# A minibinder against a bacterial nucleotidyltransferase domain

The target is a bacterial polymerase beta nucleotidyltransferase domain-containing protein: MERFLRERIVETLRARLPGLLSIYAFGSRIAGTEGPGSDLDLAVLVEGYADPWELFDLAGVLADLAGIPVDLLDLRAASTVMQYQVLTRSQCWWARDLRARLFEAAVLSEKTALDEARAGLLADIERRGMVYGR

The starting design is a 94-residue helical minibinder: SYREKLRRLAERVRRAMAELRRVAPGEAHSLMMALEALLRMIERYLEADARGEIAYGMTGEEFLAFAESLGDAAFRRYEAFLPRHRARERLRRQ

Here is the predicted structure of the unmutated complex.
């Protein structure tokens, strides 16, 4: 049932959004904390930016299809904080190719760069005194 | 005039956006983006109109009809969203 609905949502988004690169489901329904009337929260990544009116119309189309409220977010247009929260707390329902993975890496790189800088120091210590860390 | 009607529509859009931010922050992203896009289009049109220019290739009456059509769609969604959200909030408090 959920798999069939997910497939129909993905199919609809791919047909209607030119340059679609990826689809993410996030929010309370993915975290398992949803209540009555909770939205299905979806984020899309496209080449460039999505047309706000197309996303508005699609949210209505998907809500009719799913029988629950749907909200769509243009991931590239979202704040850096929102992008990070979505990408760390979502399920990827579809991705076209590596461009989606590259976008994810870029968004995560600020935190990852900090973690890698610390890990690089710790790796130097490990090579000399042999302790693994991140 | 179409100018007055456009200004009133922009005011109505601004009020809806402000209420959404206050009542349901971080929700209704597609509706908020649509309202914001409509507001920017109206503002651009009126700025061009004040300079004697025609934006978007539409006369004032044509643009008004177009903007009102988009507004009607957005406000139908807005008016459906708020009562549903308020009902959800009452249940959460109880």
């Amino acid at each position: 049932m959920e798999r069939f609905l997910r497939e129909r949502i993905v199919e609809t988004l791919r047909a209607r959004l030119p340059g679609l690169l990826s689809i993410y489901a996030f929010g309370s329904r993915i975290a398992g904390t949803e209540g009555p009337g909770s939205d299905l929260d979806l984020a899309v990544l496209v080449e460039g930016y999505a047309d706000p009116w197309e996303l508005f119309d699609l949210a209505g189309v998907l809500a009719d299809l799913a029988g629950i409220p749907v909200d769509l977010l243009d991931l590239r247009a979202a704040s850096t904080v929102m992008q990070y929260q979505v990408l760390t707390r979502s399920q990827c329902w579809w991705a076209r190719d590596l461009r989606a993975r590259l976008f994810e890496a870029a968004v995560l790189s600020e935190k990852t760069a900090l973690d890698e800088a610390r890990a690089g120091l710790l790796a130097d210590i490990e090579r000399r005194g042999m302790v693994y860390g991140r | 005039s179409y100018r007055e009607k456009l200004r009133r529509l922009a005011e109505r859009v601004r009020r809806a956006m402000a209420e959404l931010r206050r009542v349901a922050p971080g929700e209704a992203h597609s509706l908020m983006m649509a309202l914001e896009a409509l507001l920017r289009m109206i503002e651009r049109y009126l700025e061009a109109d004040a300079r004697g220019e025609i934006a978007y290739g539409m006369t004032g009456e044509e643009f008004l009809a177009f903007a009102e059509s988009l507004g009607d769609a957005a406000f139908r969604r807005y008016e459906a969203f708020l009562p549903r959200h308020r009902a959800r909030e009452r249940l959460r408090r109880q």

The target's site has a helical, hydrophobic face around Pro52, Trp53 and Phe56, a strand carrying Asp71, Leu72 and Leu73, and loops bearing Gly37, Asp39 and Pro69. The binder meets it with its second and third helices and the loop before the second. All structures and binding effects here are computed estimates, which only experiments could confirm.

## Around Trp53

The first step swaps binder leucine 70 to proline, and predicted affinity decreases sharply. Leu70, in the third helix, rests against target Trp53, whereas the variant has no reliable docking position. Proline probably both removes that packing and disturbs the helix.

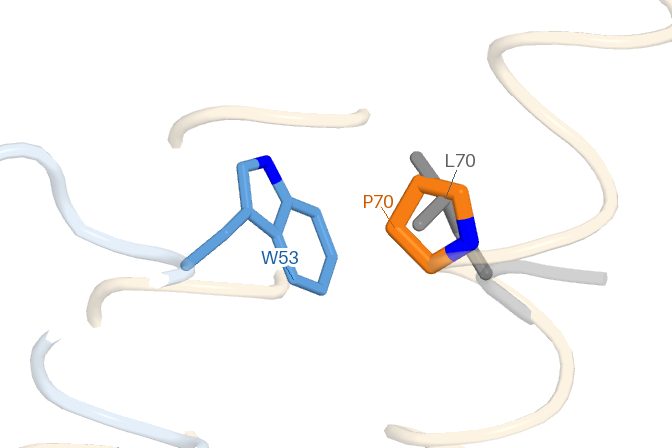
Leucine 70 to proline near target Trp53, with the old side chain gray, the new one orange and target residues blue. The close-ups each come from a single predicted structure, whose polar contacts are dashed; some don't hold up in repeat predictions, and the text doesn't count them.

Swapping alanine 37 to methionine is predicted to be damaging. This second-helix alanine lies against target Pro52 and Trp53, and with methionine the binding mode becomes uncertain. There may be room for little more than a methyl group.

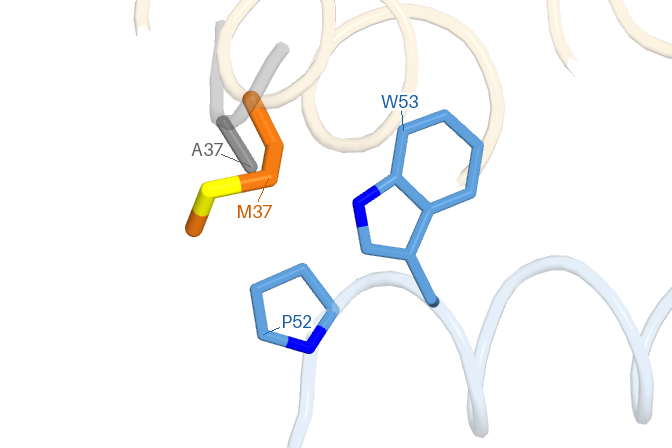
Alanine 37 to methionine beside target Pro52 and Trp53.

With leucine 38 to tyrosine and leucine 70 to phenylalanine, predicted affinity decreases steeply. Both leucines contact target Trp53, and no convincing complex forms with the aromatic pair. Crowding is plausible, though either ring could be responsible.

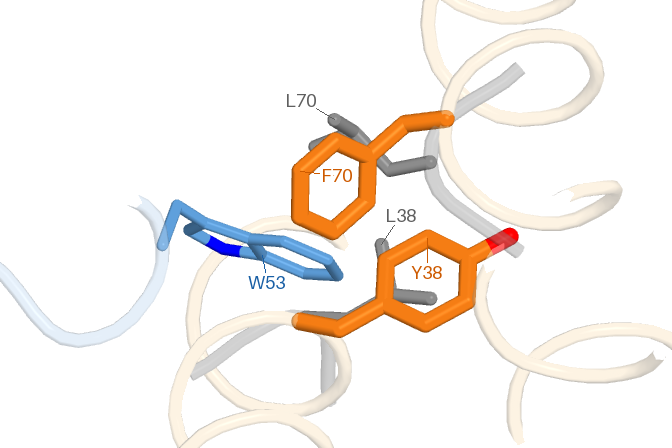
Leucine 38 to tyrosine and leucine 70 to phenylalanine near target Trp53, overlaid on the earlier pose.

Methionine 33 to arginine, paired with leucine 38 to isoleucine, decreases predicted affinity. Met33 only grazes target Pro52, while Leu38 leans on Trp53. The variant cannot be placed reliably, and the effects of the added charge and the branched side chain cannot be separated.

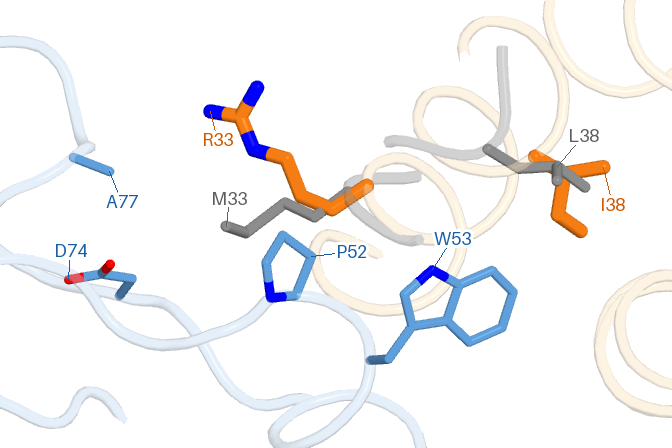
Methionine 33 to arginine and leucine 38 to isoleucine, with the target's Pro52, Trp53, Asp74 and Ala77.

## The Asp71 strand and nearby loops

The working design is still the starting sequence. Changing alanine 28 to phenylalanine and alanine 73 to glutamine is predicted to be very damaging. Ala28, in the loop, hydrogen-bonds through its backbone to target Asp71, and Ala73, in the third helix, brushes Phe56. Either larger side chain might obstruct docking, which is now ill-defined.

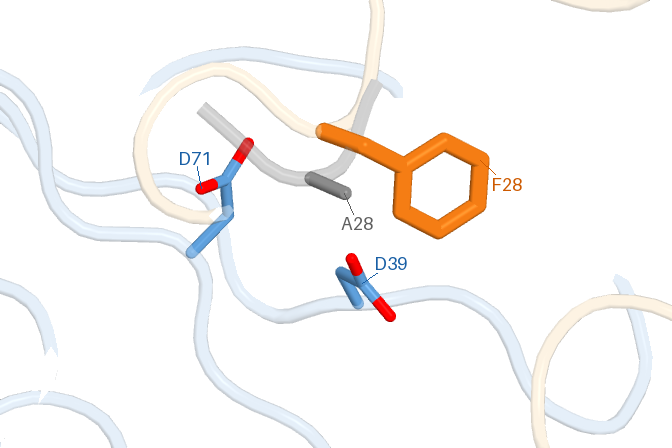
Alanine 28 to phenylalanine near target Asp39 and Asp71.

Serine 30 to aspartate decreases predicted affinity. At the start of the second helix, Ser30 bonds to target Asp71 through both backbone and hydroxyl. Aspartate would replace a hydrogen-bond donor with a like charge, a likely reason that no dependable pose emerges.

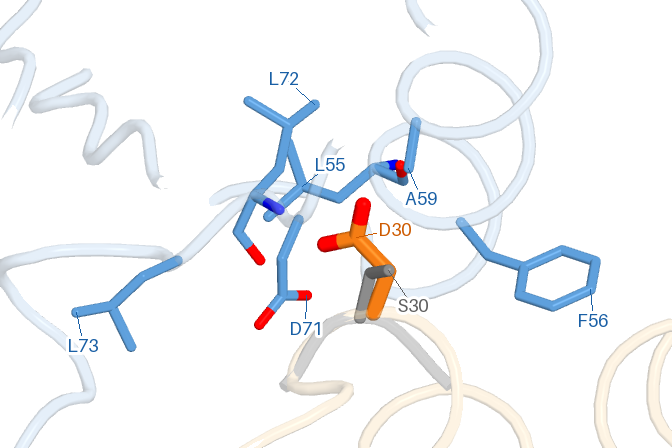
Serine 30 to aspartate, overlaid on the earlier pose, near target Phe56, Asp71, Leu72 and Leu73.

The next step combines leucine 31 to isoleucine, alanine 74 to serine and arginine 84 to leucine, and predicted affinity decreases greatly. Leu31 skims target Phe56, Ala74 skims Trp53 and Phe56, and Arg84 lies on Pro69 while forming a salt bridge with Asp39. The variant's placement is uncertain. Leucine cannot make that bridge, but the other swaps may share the blame.

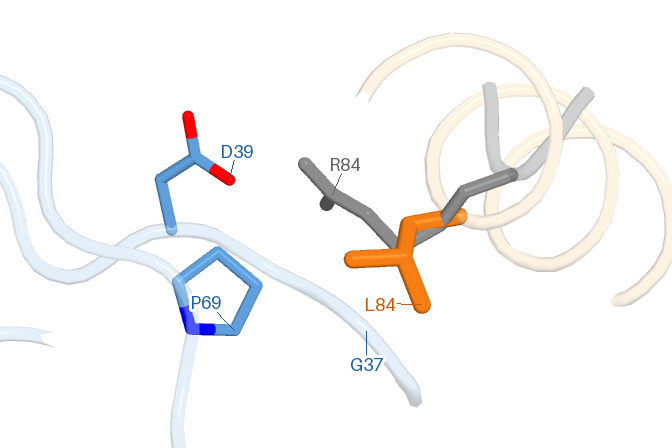
Arginine 84 to leucine, overlaid on the earlier pose, with target Gly37, Asp39 and Pro69.

Histidine 29 to phenylalanine is predicted to be advantageous. Histidine contacts target Asp71 and Leu73 and hydrogen-bonds to Asp71 through side chain and backbone. Phenylalanine gives up the side-chain bond, keeps the rest, and reaches target Phe26 and Met82. The added hydrophobic contact apparently outweighs the loss, and this becomes the working design.

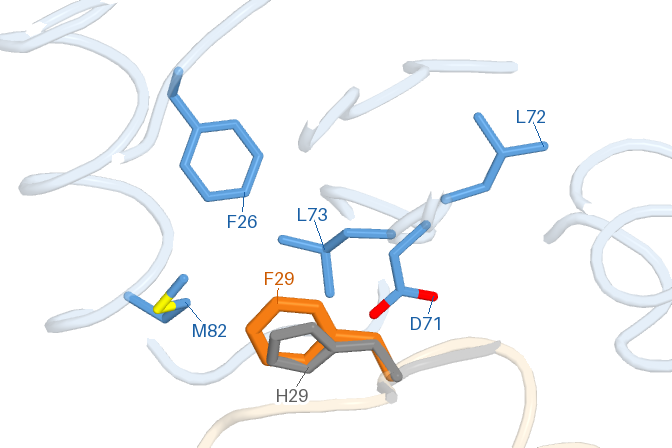
Histidine 29 to phenylalanine among target Phe26, Asp71, Leu72, Leu73 and Met82.

## Phe56 and its surroundings

On that background, alanine 34 to isoleucine with alanine 73 to glutamine is predicted to be strongly damaging. Ala34 sits against target Trp53 and Phe56, and Ala73 now rests on Phe56. Extra bulk may hold the helices off these rings, as no clear pose remains. Gln73 again comes with another swap, so its own effect is unknown.

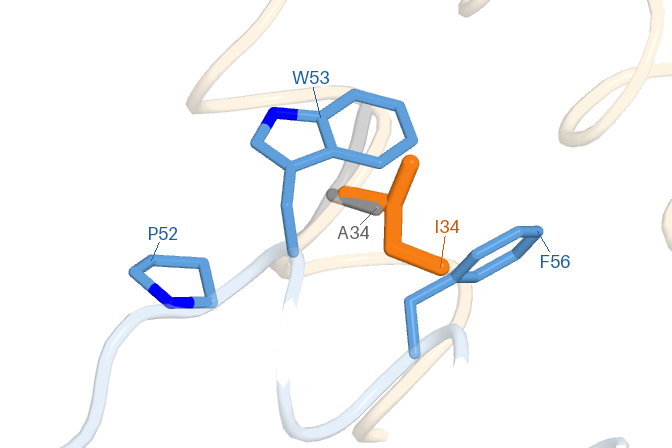
Alanine 34 to isoleucine, overlaid on the earlier pose, against target Pro52, Trp53 and Phe56.

When phenylalanine 29 returns to histidine, alongside methionine 33 to glycine and alanine 73 to proline, predicted affinity increases. His29 regains its side-chain bond to target Asp71 but loses Phe26 and Met82. Gly33 still only grazes Pro52, and Pro73 keeps the contact with Phe56. Since histidine alone did less well than phenylalanine, the gain probably involves the other swaps, though the contacts do not show how. All three carry forward.

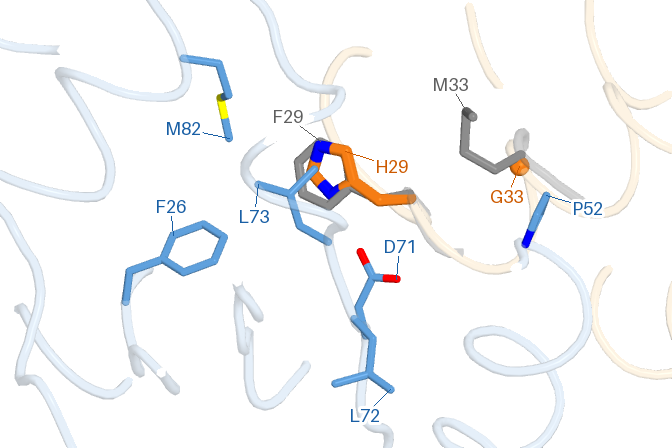
Phenylalanine 29 to histidine and methionine 33 to glycine, with target Phe26, Pro52, Asp71, Leu73 and Met82.

Arginine 76 to glutamate brings a large decrease in predicted affinity. This third-helix arginine has no persistent contact with the target, yet reversing its charge leaves the docking unresolved. The contacts offer no explanation.

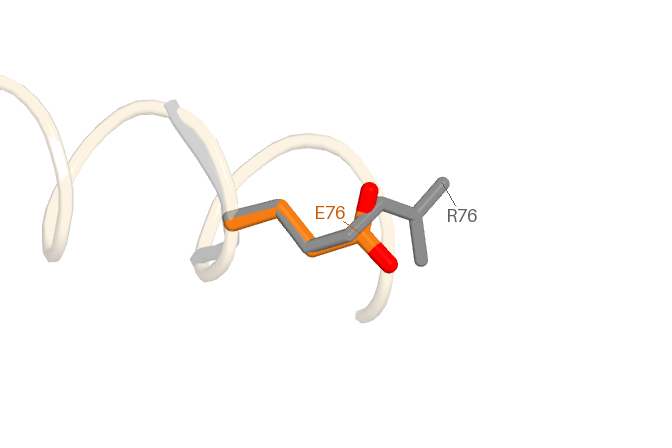
Arginine 76 to glutamate, overlaid on the earlier pose, with no target residue close enough to draw.

Alanine 65 to aspartate, together with proline 73 back to alanine, is predicted to be advantageous. Position 65, also in the third helix, stays off the target, and contact with target Phe56 actually loosens at binder positions 73 and 74. Removing a helical proline might help the fold, but neither swap is isolated. Both join the working design.

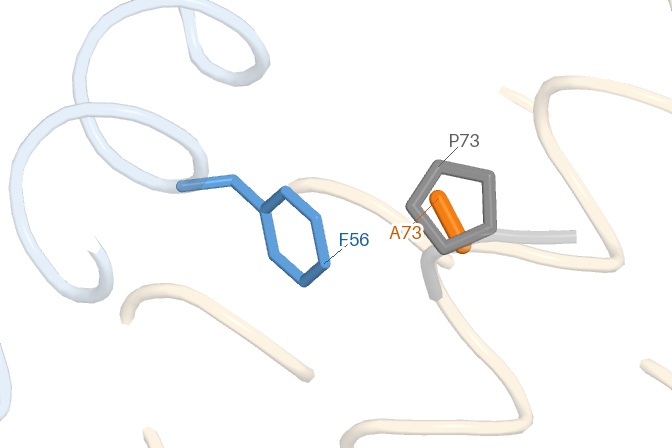
Proline 73 to alanine beside target Phe56.

With leucine 31 to methionine, predicted affinity decreases markedly. Both side chains make only glancing contact with target Phe56, so the interface does not account for it. Leucine may matter for the binder's own packing.

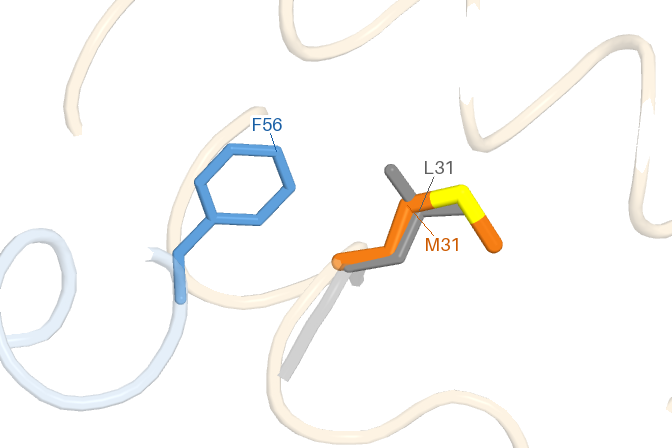
Leucine 31 to methionine near target Phe56.

Swapping alanine 74 to valine increases predicted affinity. Alanine only just reaches target Trp53 and Phe56, while valine settles against both, and binder Met41 gains contact with Trp53. Two extra methyl groups seem to fill a gap beside the rings. The working design keeps Val74.

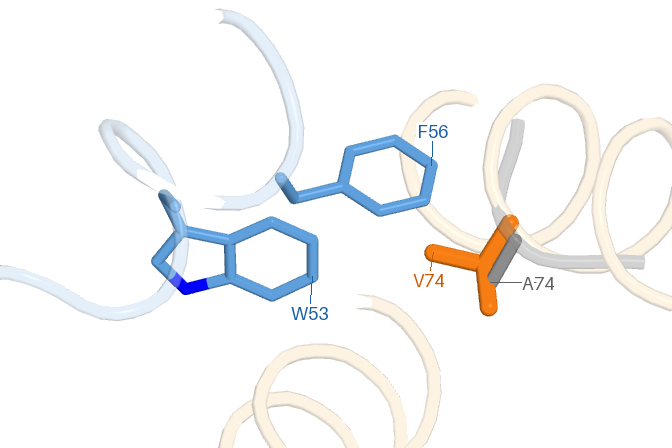
Alanine 74 to valine beside target Trp53 and Phe56.

## The strand and the aromatic face

Combining valine 13 to isoleucine, alanine 28 to leucine and histidine 29 to phenylalanine is predicted to be severely damaging. Position 13, in the first helix, stays clear of the target. Leu28 keeps the backbone bond to target Asp71, and Phe29 again trades a hydrogen bond for Phe26 and Met82. Elsewhere, binder Ser30, Met41 and Arg88 lose their packing on target Leu72, Trp53 and Gly37 respectively, suggesting a shifted binder. Phe29 helped earlier, so the cause may be its companions or the changed background.

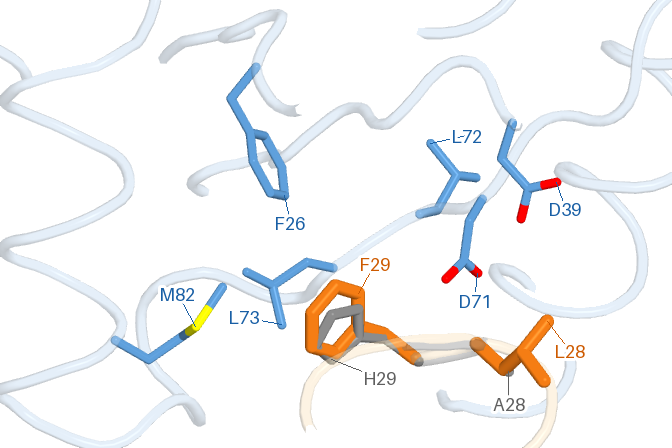
Alanine 28 to leucine and histidine 29 to phenylalanine, with target Phe26, Asp39, Asp71, Leu73 and Met82.

For leucine 70 to valine, predicted affinity decreases substantially. Valine still touches target Trp53, but binder Val74 no longer does. Leucine's length and shape probably let the neighbouring side chains meet the ring together.

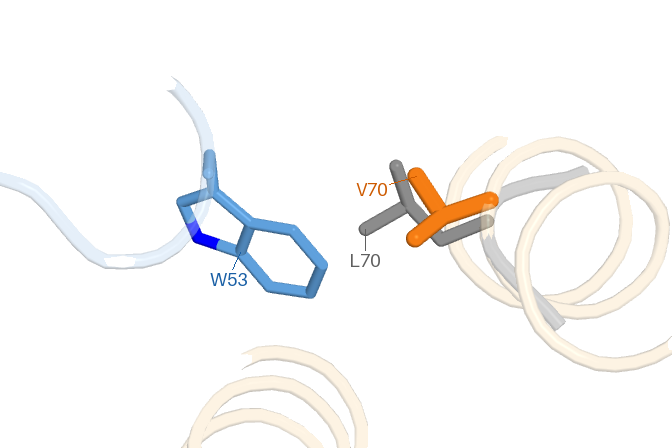
Leucine 70 to valine against target Trp53.

## What the site favors

The best design carries Gly33, Asp65 and Val74, with a confidently modelled interface and a predicted affinity well above that of the start: SYREKLRRLAERVRRAMAELRRVAPGEAHSLMGALEALLRMIERYLEADARGEIAYGMTGEEFLDFAESLGDAVFRRYEAFLPRHRARERLRRQ

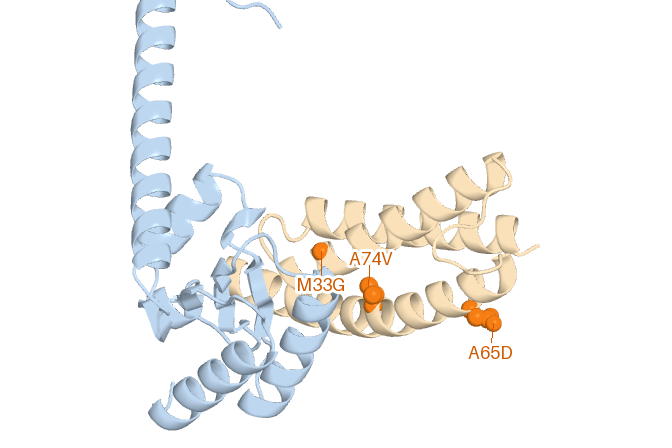
The whole complex, with the target pale blue, the binder pale orange and side chains that differ from the start as orange spheres.

The predictions favor a closely fitted hydrophobic surface over target Trp53 and Phe56: small alanines at binder positions 34 and 37, leucines at 38 and 70, methionine at 41 and valine at 74. Binder Arg77 adds packing on Phe56 and a hydrogen bond to its backbone.

Target Asp71 is best served by hydrogen-bond donors, here the backbones of binder residues 28 to 30 and the side chains of His29 and Ser30. Ser30 also pairs with the backbone of target Leu72. Phenylalanine is an alternative at 29, but helps in only one of the two settings tried. At the target's loops, binder Arg84 bridges to Asp39 and bonds to the Gly37 backbone, while Arg88 lies on Gly37 and Ser38.

The predictions argue against methionine at 31 or 37, an acid at 30 or 76, and proline or valine at 70. Larger side chains at 28, 34 and 38, glutamine at 73 and the loss of Arg84 are also suspect, though tested only in combination.